User: What is the starting design, and how does it sit on its target, a YtkA-like domain-containing protein from Bacillota?

Target: MVRKWILAGLFLMAASLFAGCGKQETAAVKPAKMVKVQLIVPKTADAGTNIPLKAVVTQGKEKVDDADEVKFEIWKENSDKNSSMLEAKHDQHGIYTAKTVIKEPGTYTVQVHVTARKMHVMPKTDLSVN

Starting nanobody: EVQLVESGGGLVQPGGSLRLSCAASGFTFSDYYMSWVRQAPGKGLEWVSYISDSGGRTNYADSVKGRFTISRDNSKNTLYLQMNSLRAEDTASYYCARNGNNNYGFDVWGQGTLVTVSS

The two are predicted to dock like this:
């Protein structure tokens, strides 16, 4: 069995093997695809209102329905020690959501923590509360 | 040009220690969360640890908790990974990665540094 170059996480297969210019179908190693997260948060909200939070989790073209953990972390700017954590629900097709209410006006950071496919990815964005 | 360059990999015996460095250039290093990600031969990517932009918050994969320590020096634009009590299963290429802002995962990667844990 000729080994070539190895990049991706795979399971081993018993199928047999070759040499030459072609690729080994059963032993082919694909580059690992990144888990990507689209964090969708309003740019502004009024204090005391419901604020929708959404994360769309994909890997390549796949919708990741089976993330191990999706949590939204929210803190007032320059005060990340006083954050709150919200566990998201999987709605469908890699879409994860939560709702929150923020009573104090100010600039906040929303960061989603997604653990999936042995990756941890955590994009963040700002939210202005009036 | 945004660059991340890892160094410090090598051959080490089980139970040994190694310190990885990642030099960052071409962006404001102190504005970004940073991560270490590894890939064992023939395996997929595995996230190892992250550190916040200020360095005040860290987290680790369960497989490395208590053995690895992530740190950063924002005045030197450098990310570190101290690896203690190394095991054969820690053998991998280790990548420094910049956590992307909004709508992305890791948006900048280094070329990796190889760590081999073997007798």
């Amino acid at each position: 069995m000729v080994r070539k170059w190895i990049l991706a996480g795979l399971f081993l297969m018993a199928a047999s093997l070759f040499a030459g210019c072609g690729k080994q179908e059963t032993a082919a190693v694909k580059p690992a695809k990144m888990v990507k997260v689209q964090l969708i948060v309003p740019k502004t909200a009024d204090a005391g209102t419901n604020i929708p939070l959404k994360a769309v989790v994909t890997q390549g073209k796949e919708k990741v329905d089976d993330a191990d953990e999706v949590k939204f972390e929210i803190w007032k700017e320059n005060s990340d020690k006083n954050s709150s954590m919200l566990e998201a629900k999987h709605d469908q097709h890699g879409i994860y959501t939560a709702k929150t209410v923020i009573k104090e006006p100010g600039t906040y950071t929303v960061q989603v923590h997604v653990t999936a496919r042995k990756m941890h990815v955590m994009p963040k964005t700002d939210l202005s509360v009036n | 040009e945004v660059q991340l360059v890892e160094s410090g990999g090598g051959l080490v015996q089980p139970g040994g220690s190694l310190r990885l460095s990642c030099a960052a250039s071409g962006f404001t290093f102190s504005d970004y969360y940073m991560s270490w990600v590894r890939q064992a031969p023939g395996k997929g990517l595995e996230w190892v640890s992250y550190i916040s932009d200020s360095g005040g918050r860290t987290n680790y994969a369960d497989s490395v908790k208590g053995r690895f320590t992530i740190s950063r020096d924002n005045s030197k634009n450098t990310l570190y990974l101290q690896m203690n009590s190394l095991r054969a299963e820690d053998t991998a290429s280790y990548y420094c990665a910049r956590n992307g802002n909004n709508n992305y995962g890791f948006d900048v990667w280094g070329q990796g540094t190889l760590v081999t844990v073997s007798s």

Model: All structures and binding outcomes here are computational estimates, not measurements. Numbering is sequential along each chain, not by an antibody scheme.

The binder's framework residues Val37, Leu45 and Trp47 gather around target Met119, and Trp47 forms a backbone hydrogen bond with target Lys118. In CDR1, Tyr33 rests on target Gln111, Met122 and Lys124. In CDR2, Tyr50 lies against target His113, His120 and Met122, while Arg57 makes a salt bridge with target Glu73. In CDR3, Tyr104 pairs backbones with target Val37, and Phe106 contacts target Met34 and Met119.

User: What does R57M+N102Y+N103G do to the binder?

Model: This design is predicted to bind more weakly than the start. Neutral Met57 loses the salt bridge and only grazes target Lys81, while Gly103 gives up target Gln38. Tyr102 settles against target Thr125 as the pose shifts, apparently without compensating.

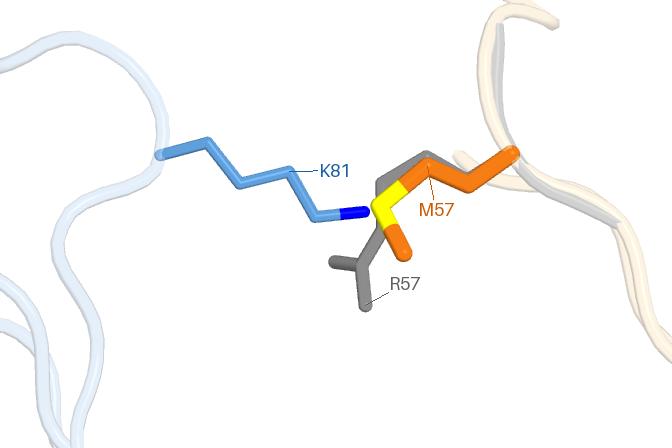
R57M near target Lys81, with the old side chain gray, the new one orange and the target blue. Each close-up shows one of several predicted models, with close polar atoms joined by dashes; only those that persist from model to model count as bonds in the text.

User: How about D53S+R57Y?

Model: It is inferior to the start by the score. In CDR2, Ser53 brushes target Lys124, where aspartate has no steady contact. Tyr57 only skims target Glu73 and Asp80, and binder Tyr33 leaves target Lys124. Losing the charge pair may contribute.

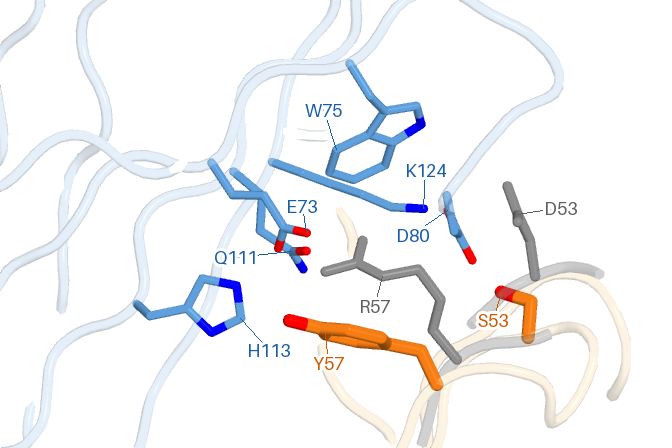
D53S+R57Y with target Glu73, Asp80 and Lys124.

User: And Y50E+N102W+Y104F?

Model: It is predicted to bind far more weakly than the start, and no reliable pose emerges. Glu50 replaces a ring lying on the target's histidines and Met122 with a charge that may be costly to bury, though the CDR3 changes could share the blame.

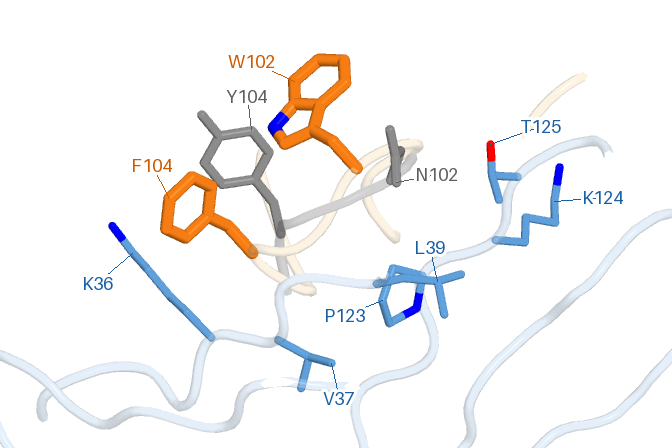
N102W+Y104F overlaid on the earlier pose, near target Val37, Pro123 and Thr125.

User: What happens with D31F+S35T?

Model: It is about level with the start by the score, so neither change is kept. Both CDR1 positions make only faint contacts. Phe31 loses a light touch on target Lys124, and Thr35 grazes target Met122 just as serine does.

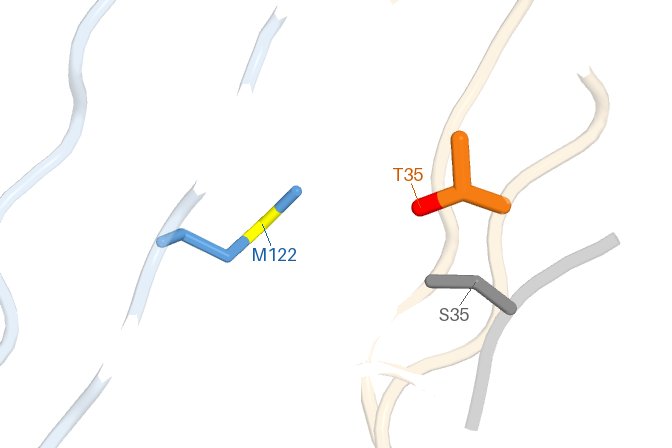
S35T beside target Met122.

User: How does R57Y+N103D+F106A fare?

Model: By the score, it is inferior to the start. Asp103 extends from target Gln38 to Lys36 and Val37, bonding to the latter's backbone. However, neither Tyr57 nor Ala106 holds a steady contact, and the lost salt bridge and methionine packing plausibly outweigh that gain.

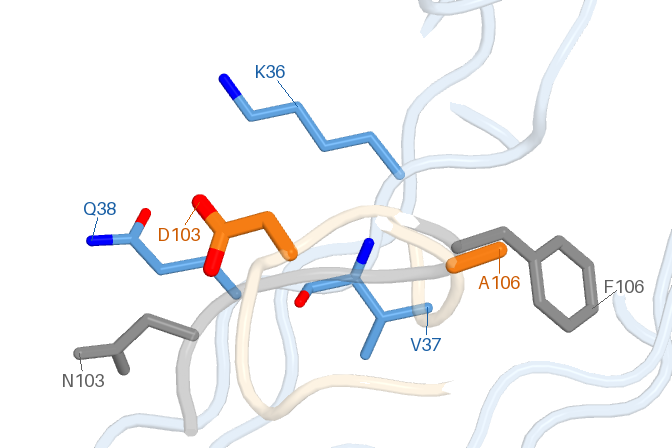
N103D+F106A with target Lys36, Val37 and Gln38.

User: What about R57M+N99D?

Model: This pair is predicted to bind far more weakly than the start. It removes the salt bridge and puts a charge at CDR3 position 99, beside the target's nonpolar Met122. That could be unfavorable, but there is no dependable pose to confirm it.

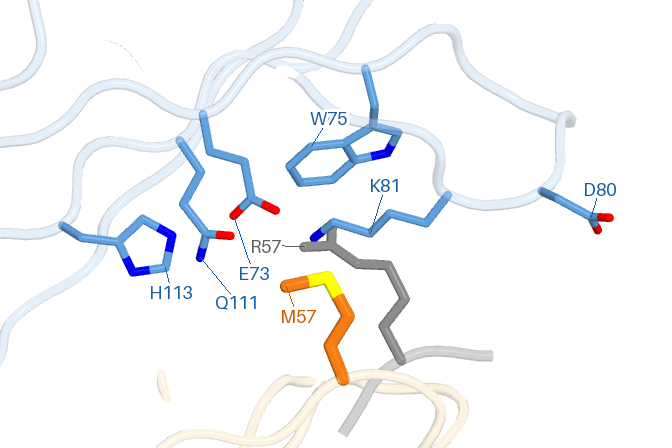
R57M with target Glu73, Trp75 and Asp80.

User: And N103I+Y104F+G105V, all in CDR3?

Model: It is far inferior to the start by the score, and its placement is uncertain. The original stretch runs along target Val37 and Gln38. Branched side chains at binder positions 103 and 105 may hinder the shape needed for backbone pairing.

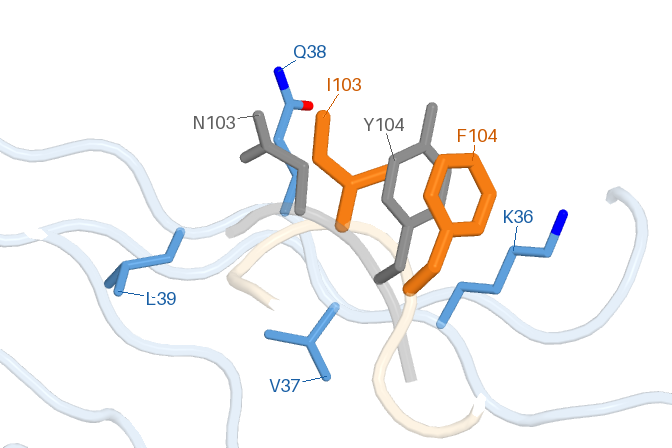
N103I+Y104F overlaid on the earlier pose, along target Lys36 to Leu39.

User: What does N103Q+Y104W+G105R give?

Model: It is predicted to bind far more weakly than the start, again without a trustworthy pose. Binder Gly105 sits close to target Val37 and Val121, so arginine, like valine, may lack room. Neither design isolates that change.

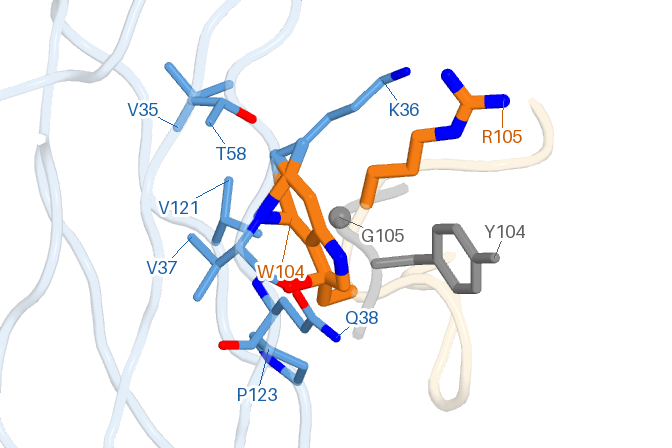
Y104W+G105R with target Val37, Val121 and Pro123.

User: How about R57M+N103G?

Model: This design is predicted to bind more tightly than the start and becomes the current lead. Met57 merely brushes target Glu73, but Gly103 trades contact with target Gln38 for a backbone hydrogen bond to target Val37, perhaps helped by glycine's flexibility. In the shifted pose, binder Asn101 bonds to the backbone of target Lys124, and binder Tyr104 meets target Pro31 and Met34. Binder Tyr33 and Phe106 release target Lys124 and Met34, respectively.

The first design differs only by N102Y, so that tyrosine is harmful in this setting.

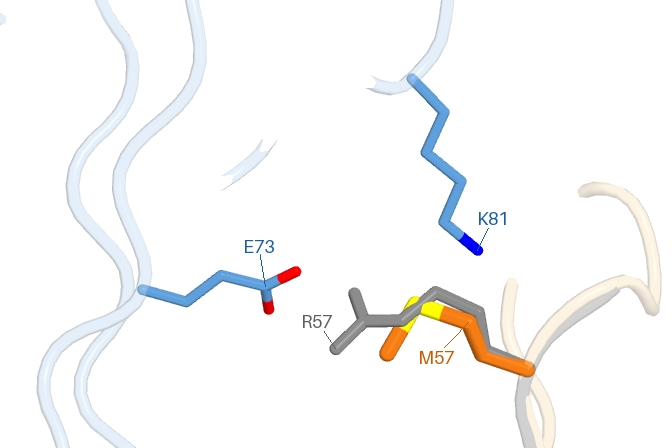
R57M near target Glu73 and Lys81, with the old binder overlaid on the new pose.

User: What does Y50T+N102R+V108K do on that background?

Model: The result is far inferior to the current lead by the score, with no reliable placement. Binder Asn102 and Val108 have no steady contacts to lose, which suggests that threonine cannot cover the patch beneath Tyr50. The added positive charges may also matter.

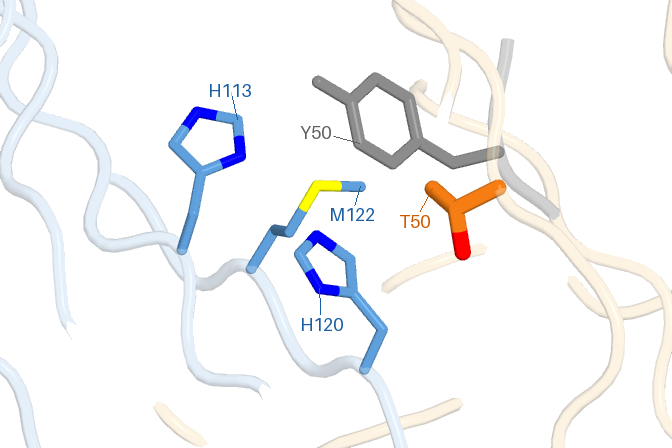
Y50T with target His113, His120 and Met122.

User: And Y50W+F106Q?

Model: It is predicted to bind far more weakly than the current lead. Trp50 keeps tyrosine's partners and adds a hydrogen bond to target His120. Gln106 swaps packing against target Met119 for a bond to that histidine's backbone, and binder Tyr104 leaves target Pro31. Lost nonpolar contact may hurt, but the contacts do not fully explain so large a drop.

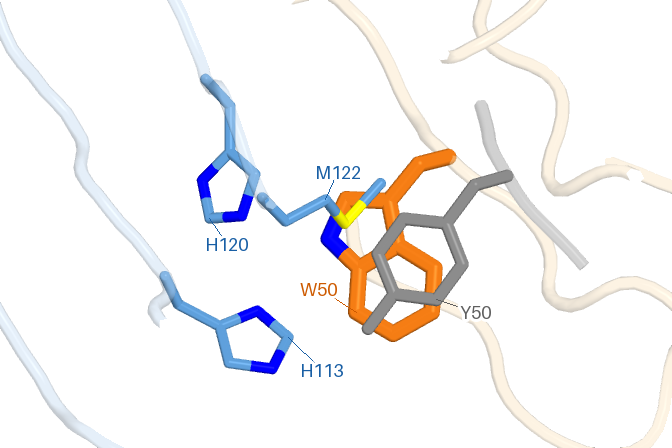
Y50W against target His113, His120 and Met122.

User: What comes of S35R+Y50N+G100Y?

Model: By the score it is far inferior to the current lead, and its pose is unresolved. Asn50 removes the aromatic ring, Arg35 brings bulk and charge near target Met122, and Tyr100 may restrict CDR3. Any of these could be responsible.

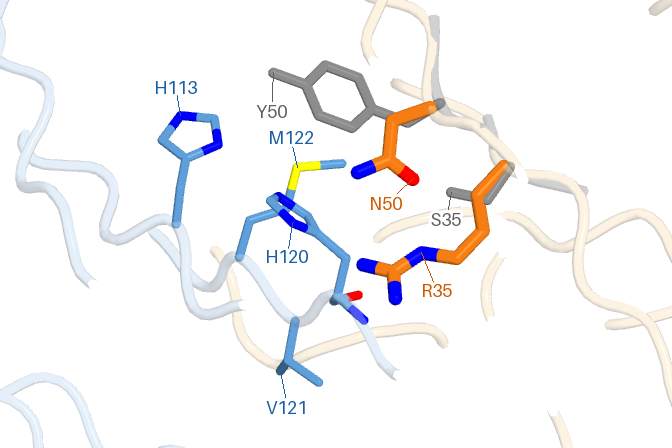
S35R+Y50N overlaid on the earlier pose, near target His113, His120 and Met122.

User: How does M57Y+N102G+F106I compare?

Model: It is predicted to bind far more weakly than the current lead. Tyr57 reaches target Lys81, Gly102 and binder Asp53 engage target Lys124, and Ile106 moves from target Met119 to Met34. Meanwhile, binder Gly103 loses its bond to target Val37, and binder Asn101 and Tyr104 lose contacts too. The rearranged CDR3 may cost more than the new contacts repay.

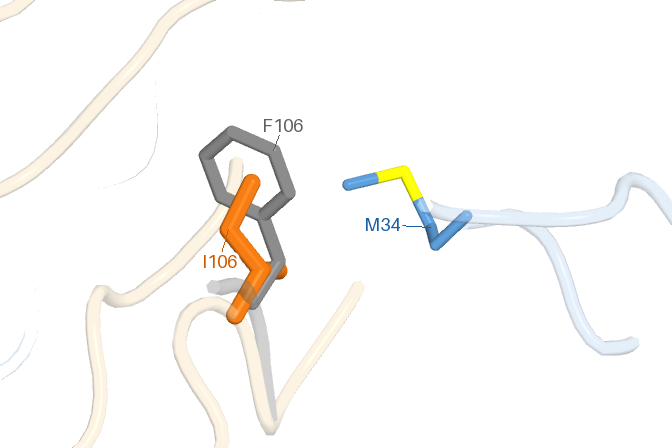
F106I beside target Met34.

User: What about M57R+N99Y?

Model: It is inferior to the current lead by the score. Arg57 restores the salt bridge to target Glu73, and Tyr99 stays on target Met122 while adding a bond to the backbone of target His120. But binder Leu45 leaves target Met119, and binder Asn101 and Gly103 lose their hydrogen bonds, which may explain the decline.

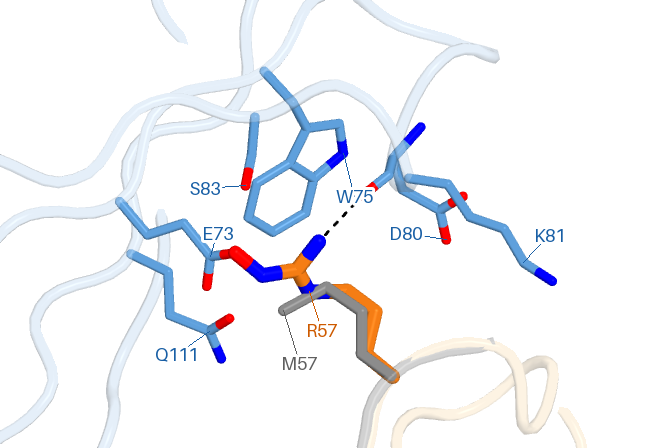
M57R with target Glu73, Trp75 and Asp80.

User: And N99Y+G103N+Y104N?

Model: This design is predicted to bind more tightly than the current lead and replaces it. Tyr99 again lies on target Met122 and bonds to the backbone of target His120. Position 103 switches its backbone pairing from target Val37 to Met122. The smaller, polar Asn104 gives up target Pro31 and Met34, takes over bonding to target Val37, and nestles against target Lys36 and Pro123. Binder Asn102 replaces Asn101 in bonding to target Lys124.

Tyr99 also appears in the preceding, inferior design, so the benefit may depend on the combination.

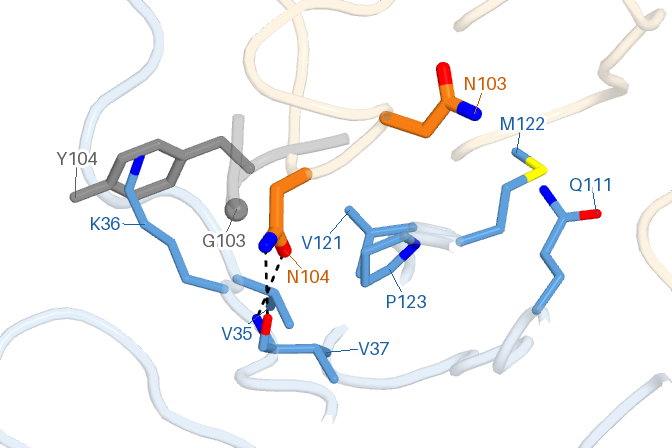
G103N+Y104N with target Lys36, Val37, Met122 and Pro123.

User: Which design is best overall?

Model: That one, which is far superior to the start by the score. It carries R57M+N99Y+Y104N, with position 103 back to asparagine, and its interface is confidently predicted.

Final nanobody: EVQLVESGGGLVQPGGSLRLSCAASGFTFSDYYMSWVRQAPGKGLEWVSYISDSGGMTNYADSVKGRFTISRDNSKNTLYLQMNSLRAEDTASYYCARYGNNNNGFDVWGQGTLVTVSS

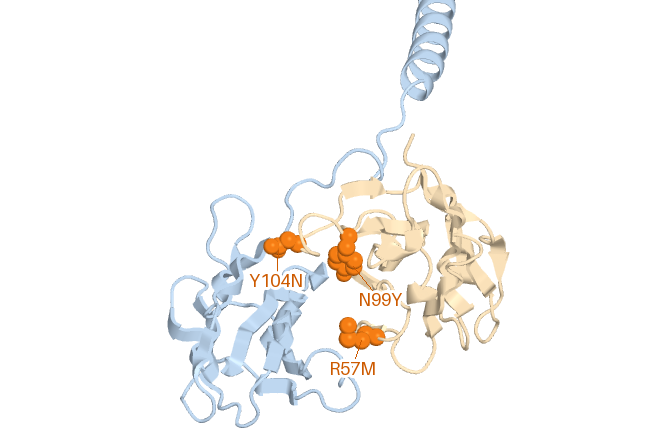
The final complex, with the target pale blue, the binder pale orange and side chains that differ from the start as orange spheres.

User: What does this target want from a binder?

Model: The predictions favor aromatic packing and backbone hydrogen bonds along target Lys118 to Lys124. Binder Trp47 covers target Met119 and His120, while binder Tyr33, Tyr50 and Tyr99 surround target Met122. Small polar residues suit binder positions 102 to 104, where asparagines bond to the backbone of target Lys124, Met122 and Val37. Hydrophobic binder Leu45, Phe106 and Trp109 cover target Pro31 and Met34. Binder position 57 needs no salt bridge, and methionine serves there.

The predictions disfavor tyrosine at binder position 102 and, less certainly, replacing binder Tyr50, Gly105 or Phe106. Every design replacing one of those three is inferior by the score, though always with other changes alongside.